# Designing a minibinder for a YgiT-type zinc finger protein

The target is a YgiT-type zinc finger protein from Chloroflexota.

Target sequence: MKAKKNKRERSPQMQQVSAGLRDVLGITQWRKEHPHATWAEIEAEVDEQMNQLRAQLIQDVVQMGETEDWSQKPPEERPRCTTCGKPLWARGEQTRFLQTTGGEAVKLTRSYGTCPQCGRGFFPPG

Starting binder sequence: SKKDEIIDRIFSRIDGMKKEVKLRRDMIESGSFFSSSSSSSSSEAEIAIEILDLLIKGYDKLERDIKRLLRALRS

Predicted complex (target, then binder):
């Protein structure tokens, strides 16, 4: 153990990202409060915790595909209007929600652009 | 790339959680974590180990599911 690890602050903030430790403490406490739980009930509690984590990770993966930032590219490398062929003007980001099979909502943020000639809007993939 | 960094972070999170749960499982198995209390601790420890093994299996499945999702997205 190194005596100076408190310097990086990752240790204090790591308690919010230590989801595995929280899962251990929470499921152990849950089990003590439910000493007569059937194995099916124990599996359901574990599944619920996994579903919440699954939704978070699915959101990260889906957002990865939509957050490639074409708006930082020079105009010749940007997506183009399908009608006019002109490179799009970046107009910021817009957000929508997707429903997962587990019932959790997943937030998707996409870059929006408009054609400088015809004004049409697009949500090009990254 | 940005995508590679996000992918690495996701799998590092899953791996880190598995390691934390395995550490707690091993502590219980050795008697270090639950030894404070006592009389029915052997049976209680066995049940806790089985529950922690469920968590580990859950993380393994989650890892496989995310790998499948990434292949399906192809980007």
């Amino acid at each position: 153990m190194k005596a100076k690890k408190n310097k990086r602050e990752r240790s204090p903030q790591m308690q919010q990202v230590s989801a595995g430790l929280r899962d251990v403490l929470g499921i152990t406490q849950w089990r003590k409060e439910h000493p007569h739980a059937t194995w099916a009930e124990i599996e359901a509690e574990v599944d619920e915790q996994m579903n919440q984590l699954r939704a978070q990770l699915i959101q990260d993966v889906v957002q990865m595909g939509e957050t490639e930032d074409w708006s930082q590219k020079p105009p010749e490398e940007r997506p183009r209007c399908t009608t006019c062929g002109k490179p799009l003007w970046a107009r910021g980001e817009q957000t929508r929600f997707l429903q997962t099979t587990g019932g959790e909502a997943v937030k998707l943020t996409r870059s929006y652009g408009t054609c400088p000639q015809c004004g049409r809007g697009f949500f090009p993939p990254g | 790339s940005k995508k590679d960094e996000i992918i690495d972070r996701i799998f590092s999170r899953i791996d880190g959680m598995k390691k934390e749960v395995k550490l707690r499982r091993d502590m219980i198995e050795s008697g270090s974590f639950f030894s404070s209390s006592s009389s029915s601790s052997s049976s209680e420890a066995e049940i806790a180990i089985e529950i922690l093994d469920l968590l580990i299996k859950g993380y393994d499945k989650l890892e496989r599911d995310i790998k499948r999702l990434l292949r399906a997205l192809r980007s």

All structures and binding changes here are computed predictions, and none has been checked by measurement.

## Along the binder's two helices

Binder I10, in the first helix, rests against target L57. If you try I10L, what do you anticipate for binding?

The prediction is a steep decline, so the starting design remains the baseline, the design on which the next variant is built. The variant cannot be placed reliably on the target, leaving no contacts to inspect. Leucine is as large and about as hydrophobic as isoleucine but branches farther from the backbone, so shape may matter here.

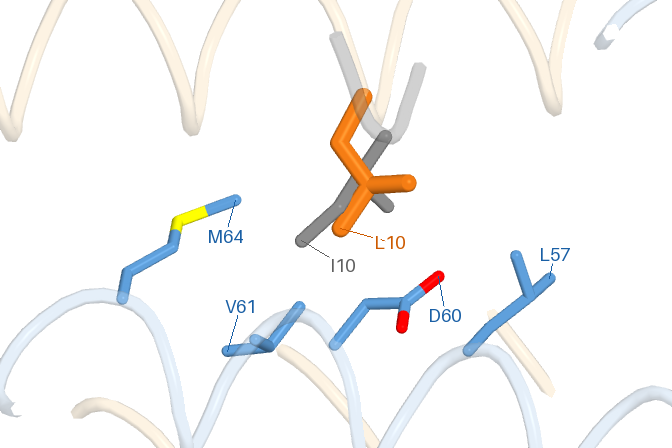
I10L, with the old side chain in gray, the new one in orange, and target L57, D60, V61 and M64 in blue. The close-ups each come from a single predicted structure, whose polar contacts are dashed; only those that persist from model to model count as bonds in the text.

Binder E20, in the first helix, grazes target G20 and L21, while binder E50, in the second, lies against target W39. Is the E20Q/E50R variant expected to bind more tightly than the baseline?

Yes, it is predicted to bind more tightly, and both edits enter the baseline. The binder settles into a different position: its Q20 brushes target V24, its R50 lies against target W39, and its D65 now packs against target R54. Removing two negative charges may suit a target surface that includes D23 and E43, but the contacts offer no clear explanation, and neither edit can be credited alone.

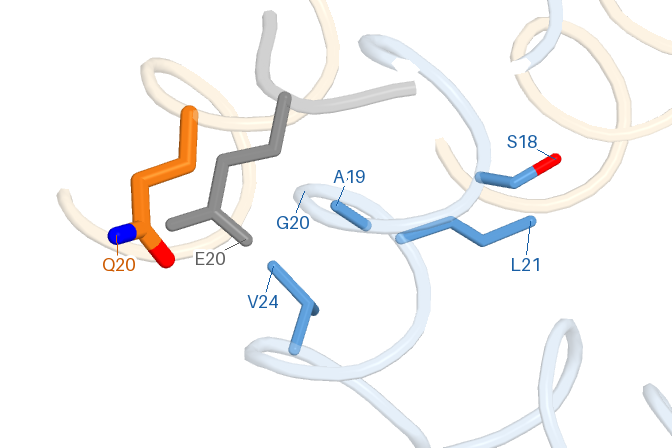
E20Q beside target S18, A19, G20, L21 and V24.

In the binder's second helix, L52 has no lasting contact with the target, and G58 only just reaches target M50. Would you call L52F/G58K a gain or a loss for binding?

It is a predicted gain, and both edits are carried forward. Binder F52 still has no regular partner, but K58 forms a salt bridge with target D47 and lies along target M50, which binder L62 now also meets. Lysine plausibly suits this spot because its hydrocarbon stem can cover methionine while its charged tip reaches aspartate, although a contribution from F52 cannot be excluded.

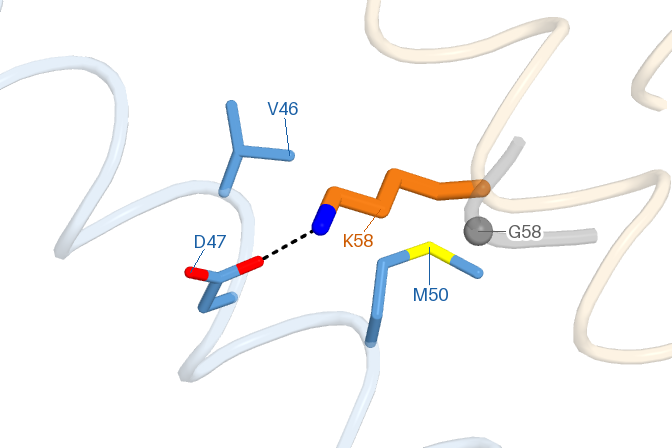
G58K with target V46, D47 and M50.

## Charged side chains and their hydrophobic neighbors

Binder R13 lightly touches target L53, Q56 and L57, and binder D65 forms a salt bridge with target R54. What would you expect from R13F/D65W?

Predicted binding declines, and the baseline stands. Binder F13 settles against target L53 and L57, while binder W65 meets target R54, I58, T100 and V106 and hydrogen-bonds to T100. However, the salt bridge is gone, and binder I14 loses its hold on target L57. The new aromatic contacts may be worth less than the interactions they displace.

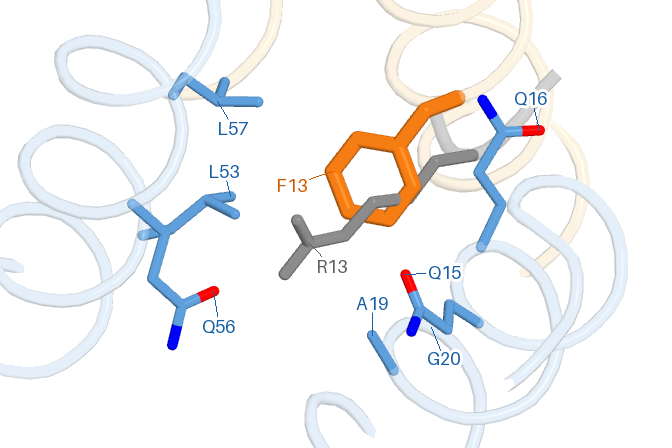
R13F among nearby target residues, including L53, Q56 and L57.

Binder I10 still sits against target L57, and binder E44 makes a salt bridge with target R31. Does the I10Q/E44A variant bind more tightly than the baseline in the prediction?

No, its computed binding is far weaker, and both edits are dropped. Binder Q10 only skims target L57, binder A44 has no stable partner, and binder K3 slips away from target M64. A polar amide is probably a poor match for leucine, and alanine cannot replace a salt bridge, so either edit could be costly.

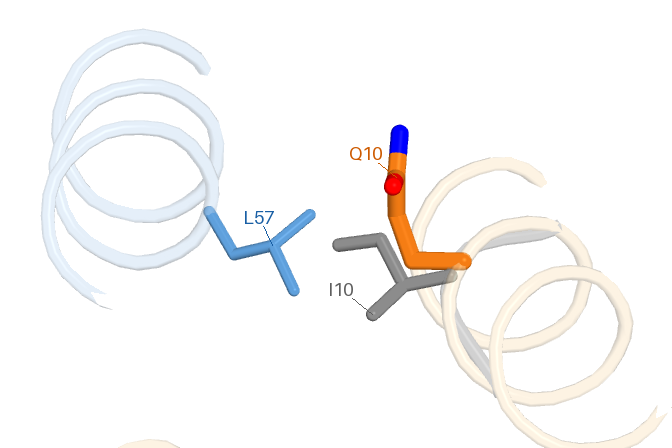
I10Q near target L57, with the old binder superimposed on the new pose.

Binder R50 leans on target W39, and binder L55 touches target I27 and V46. In your view, is R50K/L55M a gain or a loss?

The prediction is a wash, so the baseline is kept. Binder K50 stays against target W39, binder M55 meets target I27 and M50, and binder L62 loses its contact with that M50. Each edit preserves the general character of its side chain, which may explain why the rearranged contacts make little difference.

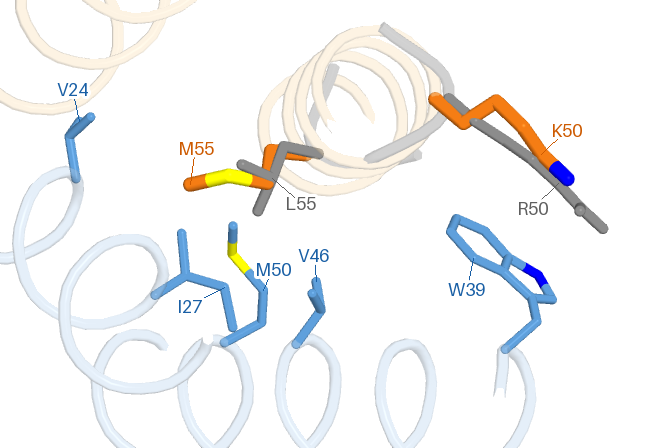
L55M and R50K with target V24, I27, W39, V46 and M50.

## On and around the target helix from M50 to M64

K2, at the beginning of the binder's first helix, makes no consistent contact with the target. If you try K2R, what outcome do you anticipate?

Essentially no change is predicted, and K2 stays. Binder R2 brushes target T67, while contacts appear between binder I10 and target D60 and between binder Y59 and target L53. Exchanging one positive side chain for another at the rim of the interface probably adds little.

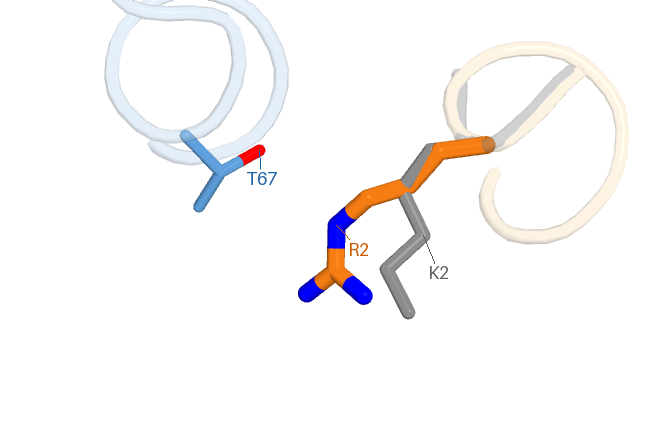
K2R near target T67, with the old binder overlaid on the new pose.

Binder I6 nestles against target M64. Should the I6M variant bind more tightly than the baseline?

No, it is predicted to bind about as tightly, and the edit is not kept. Binder M6 maintains the contact with target M64, though binder K3 loses its own. This position seems able to accept another hydrophobic side chain of similar size.

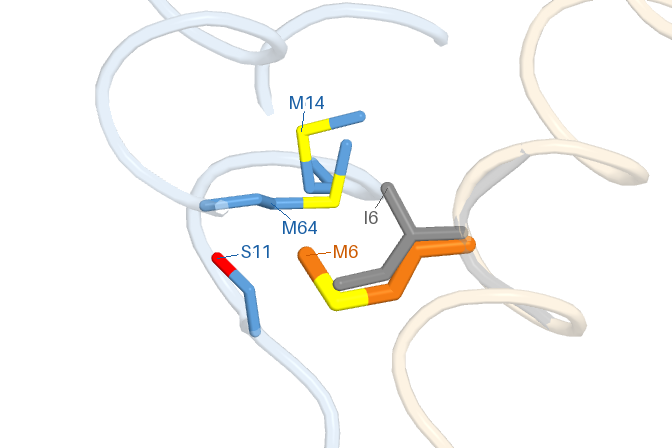
I6M with target S11, M14 and M64, the old binder superimposed on the new pose.

Binder R13 has only glancing contact with target L53, Q56 and L57, while binder Y59 rests on target M50. Would you judge R13S/Y59W a gain or a loss?

It is a computed loss, leaving the baseline unchanged. Binder S13 grazes target L21, and binder W59 meets target V24 and M50. Elsewhere, binder I6 picks up target M14, binder I14 trades target L57 for L21, and binder L55 loses target V46. The larger ring may disturb neighboring packing, or serine may be too short to replace arginine; the pair does not separate these possibilities.

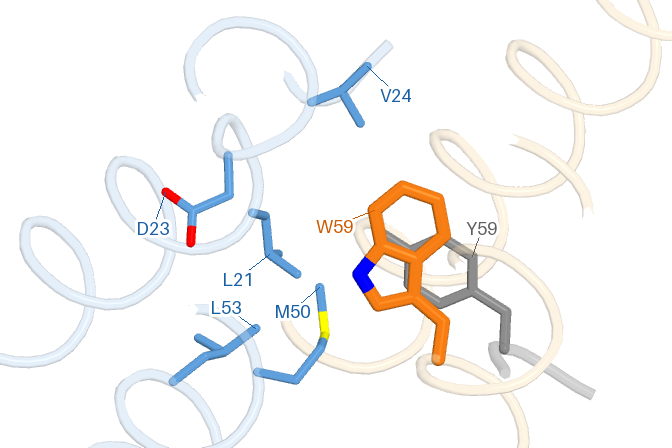
Y59W with target L21, D23, V24, M50 and L53.

Binder I10 contacts target L57, and binder L70, near the end of the second helix, contacts target V61. What do you anticipate from I10L/L70Q?

A large decline is predicted, and neither edit is retained. Binder L10 still reaches target L57, but Q70 finds no steady partner and the binder shifts. Its K3 and I7 lose target M64, and its L54 loses target W39. Since I10L alone fares very poorly in the starting design, it may be enough to explain this result, leaving the cost of a polar Q70 uncertain.

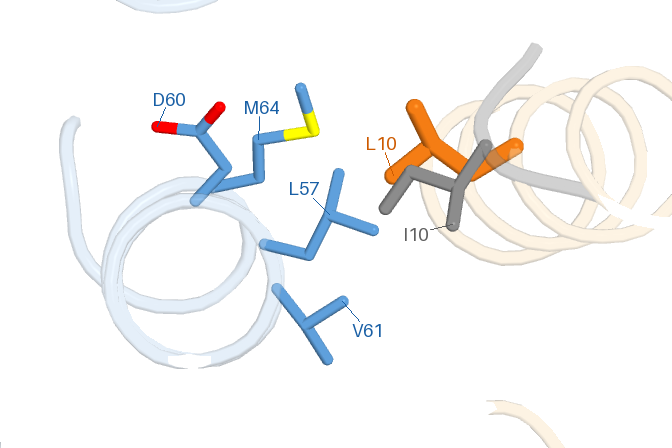
I10L beside target L57, D60, V61 and M64.

Binder R50 lies against target W39, and binder L70 against target V61. Is the R50L/L70W variant likely to bind more tightly than the baseline?

No, its modelled binding is about the same, so the baseline holds. Binder L50 keeps the contact with target W39, and binder W70 spans target V61 and M64. Unless the edits offset each other, this suggests that position 50 needs no positive charge and that position 70 has room for a larger hydrophobic group.

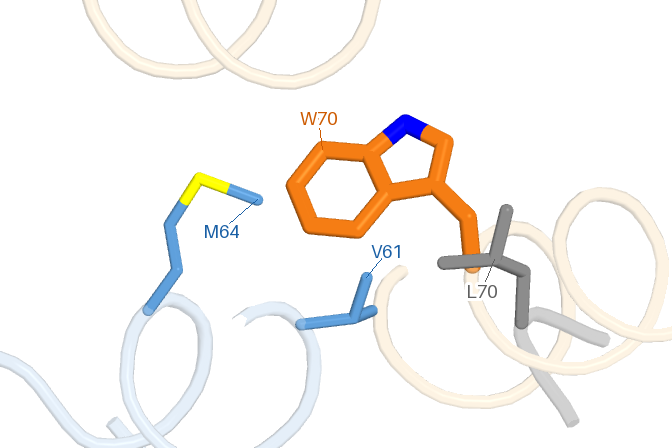
L70W with target V61 and M64.

## The patch around target W39 and V46

Binder I51 fits against target R31, W39 and I42, and binder L54 against target W39, E43 and V46. Is I51T/L54T a gain or a loss, in your view?

It is a heavy predicted loss, and the variant is set aside. Binder T51 keeps target W39 and I42 but loses R31, while binder T54 only skims target W39 and V46. Threonine is smaller and more polar than either original residue, so it probably leaves this largely hydrophobic patch poorly covered.

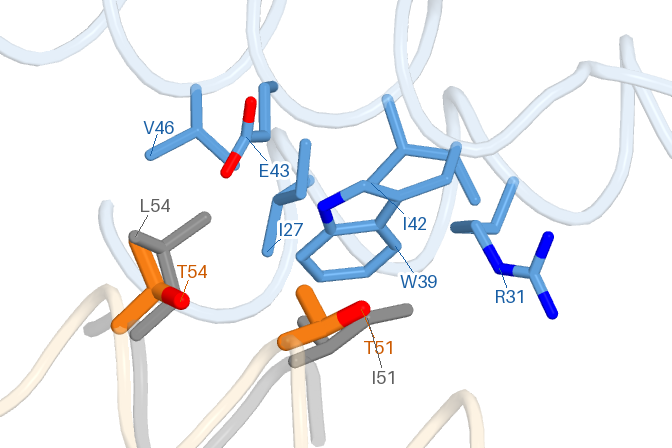
I51T and L54T with target I27, R31, W39, I42, E43 and V46.

Binder M17 touches D23 in a target loop, while binder L54 covers target W39, E43 and V46. If you try M17R/L54A, what happens to binding?

It is predicted to decline sharply, so the baseline stays. No dependable bound arrangement emerges, and contacts therefore cannot explain the result. Alanine may leave a gap where leucine sat, and arginine may be hard to accommodate even near an aspartate. Both variants that shrink L54 fare very poorly, though each includes another edit.

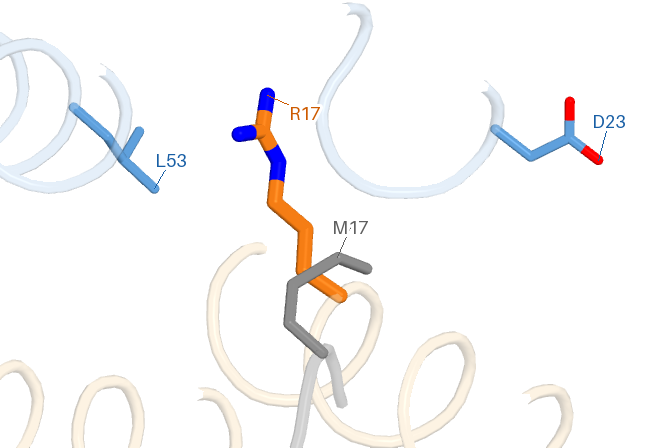
M17R with target D23 and L53.

## From the target's V24 loop to the edges of the interface

Binder Y59 sits against target M50. Do you expect the Y59F variant to bind more tightly than the baseline?

Yes, tighter binding is predicted, and Y59F joins the baseline. Binder F59 keeps target M50 and adds target V24 and L25. Binder Q20 also gains a hydrogen bond to the backbone of target R22, and binder L23 meets target L21. Removing the hydroxyl probably lets the ring fit more comfortably among hydrophobic side chains. Tryptophan, tried alongside R13S, also reaches V24 but brings extra bulk and a polar NH.

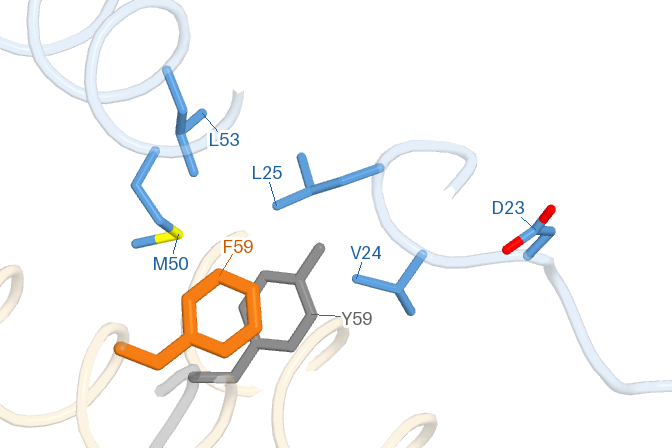
Y59F with target D23, V24, L25, M50 and L53.

In this baseline, binder D65 makes only faint contact with target R54. Would you call D65E a gain or a loss?

By the prediction it is neither, and D65 stays. The longer E65 lies against target R54, forms a salt bridge with it and hydrogen-bonds to target T101, while binder Q20 gains packing against target R22. The new polar interactions may only repay the cost of shedding water and restraining a flexible side chain.

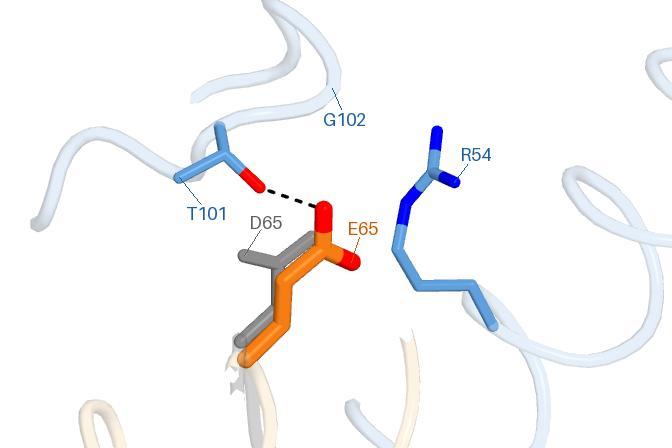
D65E with target R54, T101 and G102.

Neither K18, in the binder's first helix, nor S36, in its connecting loop, has a persistent contact with the target. What do you anticipate from K18R/S36D?

Predicted binding is essentially unchanged, and the edits are not adopted. Neither new side chain engages the target, which probably explains the result, although binder R13 gains a hydrogen bond to target Q56.

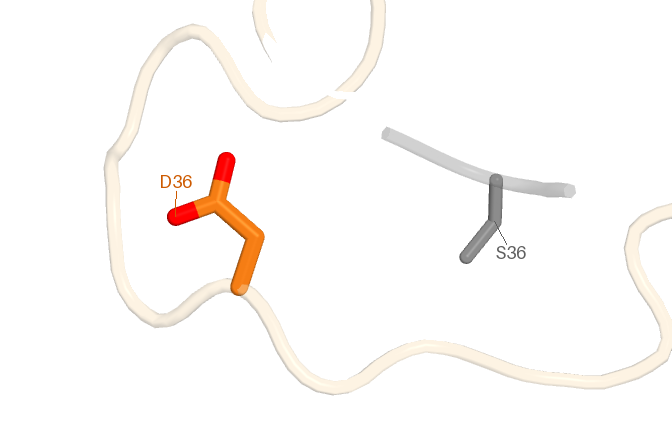
S36D, with the old binder overlaid on the new pose and no target residue near enough to draw.

## The whole interface

The best design carries E20Q/E50R/L52F/G58K/Y59F. It is predicted to bind far better than the starting design, and its interface is modelled with confidence.

Final binder sequence: SKKDEIIDRIFSRIDGMKKQVKLRRDMIESGSFFSSSSSSSSSEAEIAIRIFDLLIKKFDKLERDIKRLLRALRS

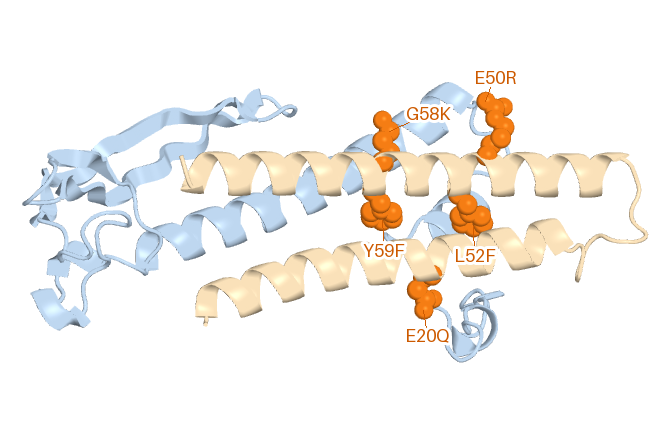
The final complex, with the target in pale blue, the binder in pale orange, and side chains that differ from the start as orange spheres.

The predictions favor a continuous hydrophobic face along both binder helices. In the first, I6 and I7 cover target M64, while I10 and I14 cover target L57. In the second, I51 and L54 fill the patch around target W39, L55 meets target I27 and V46, and L62, I66, L69 and L70 follow the target helix from M50 to V61.

The clearest preferences, each isolated by a single edit, are isoleucine over leucine at binder position 10 and phenylalanine over tyrosine at 59. Paired edits support lysine at 58, next to target D47 and M50, and glutamine at 20, beside the target's L21 loop. At binder position 50, arginine, lysine and leucine all appear acceptable against target W39.

The predictions argue against a polar residue at binder position 10, small or polar residues at 51 and 54, and bulky additions that disrupt existing packing, though these lessons come from paired edits. They show no clear reward for editing peripheral positions 2, 18 and 36 or adding polar contacts at 65. What they favor is a close hydrophobic fit that preserves the packing already in place.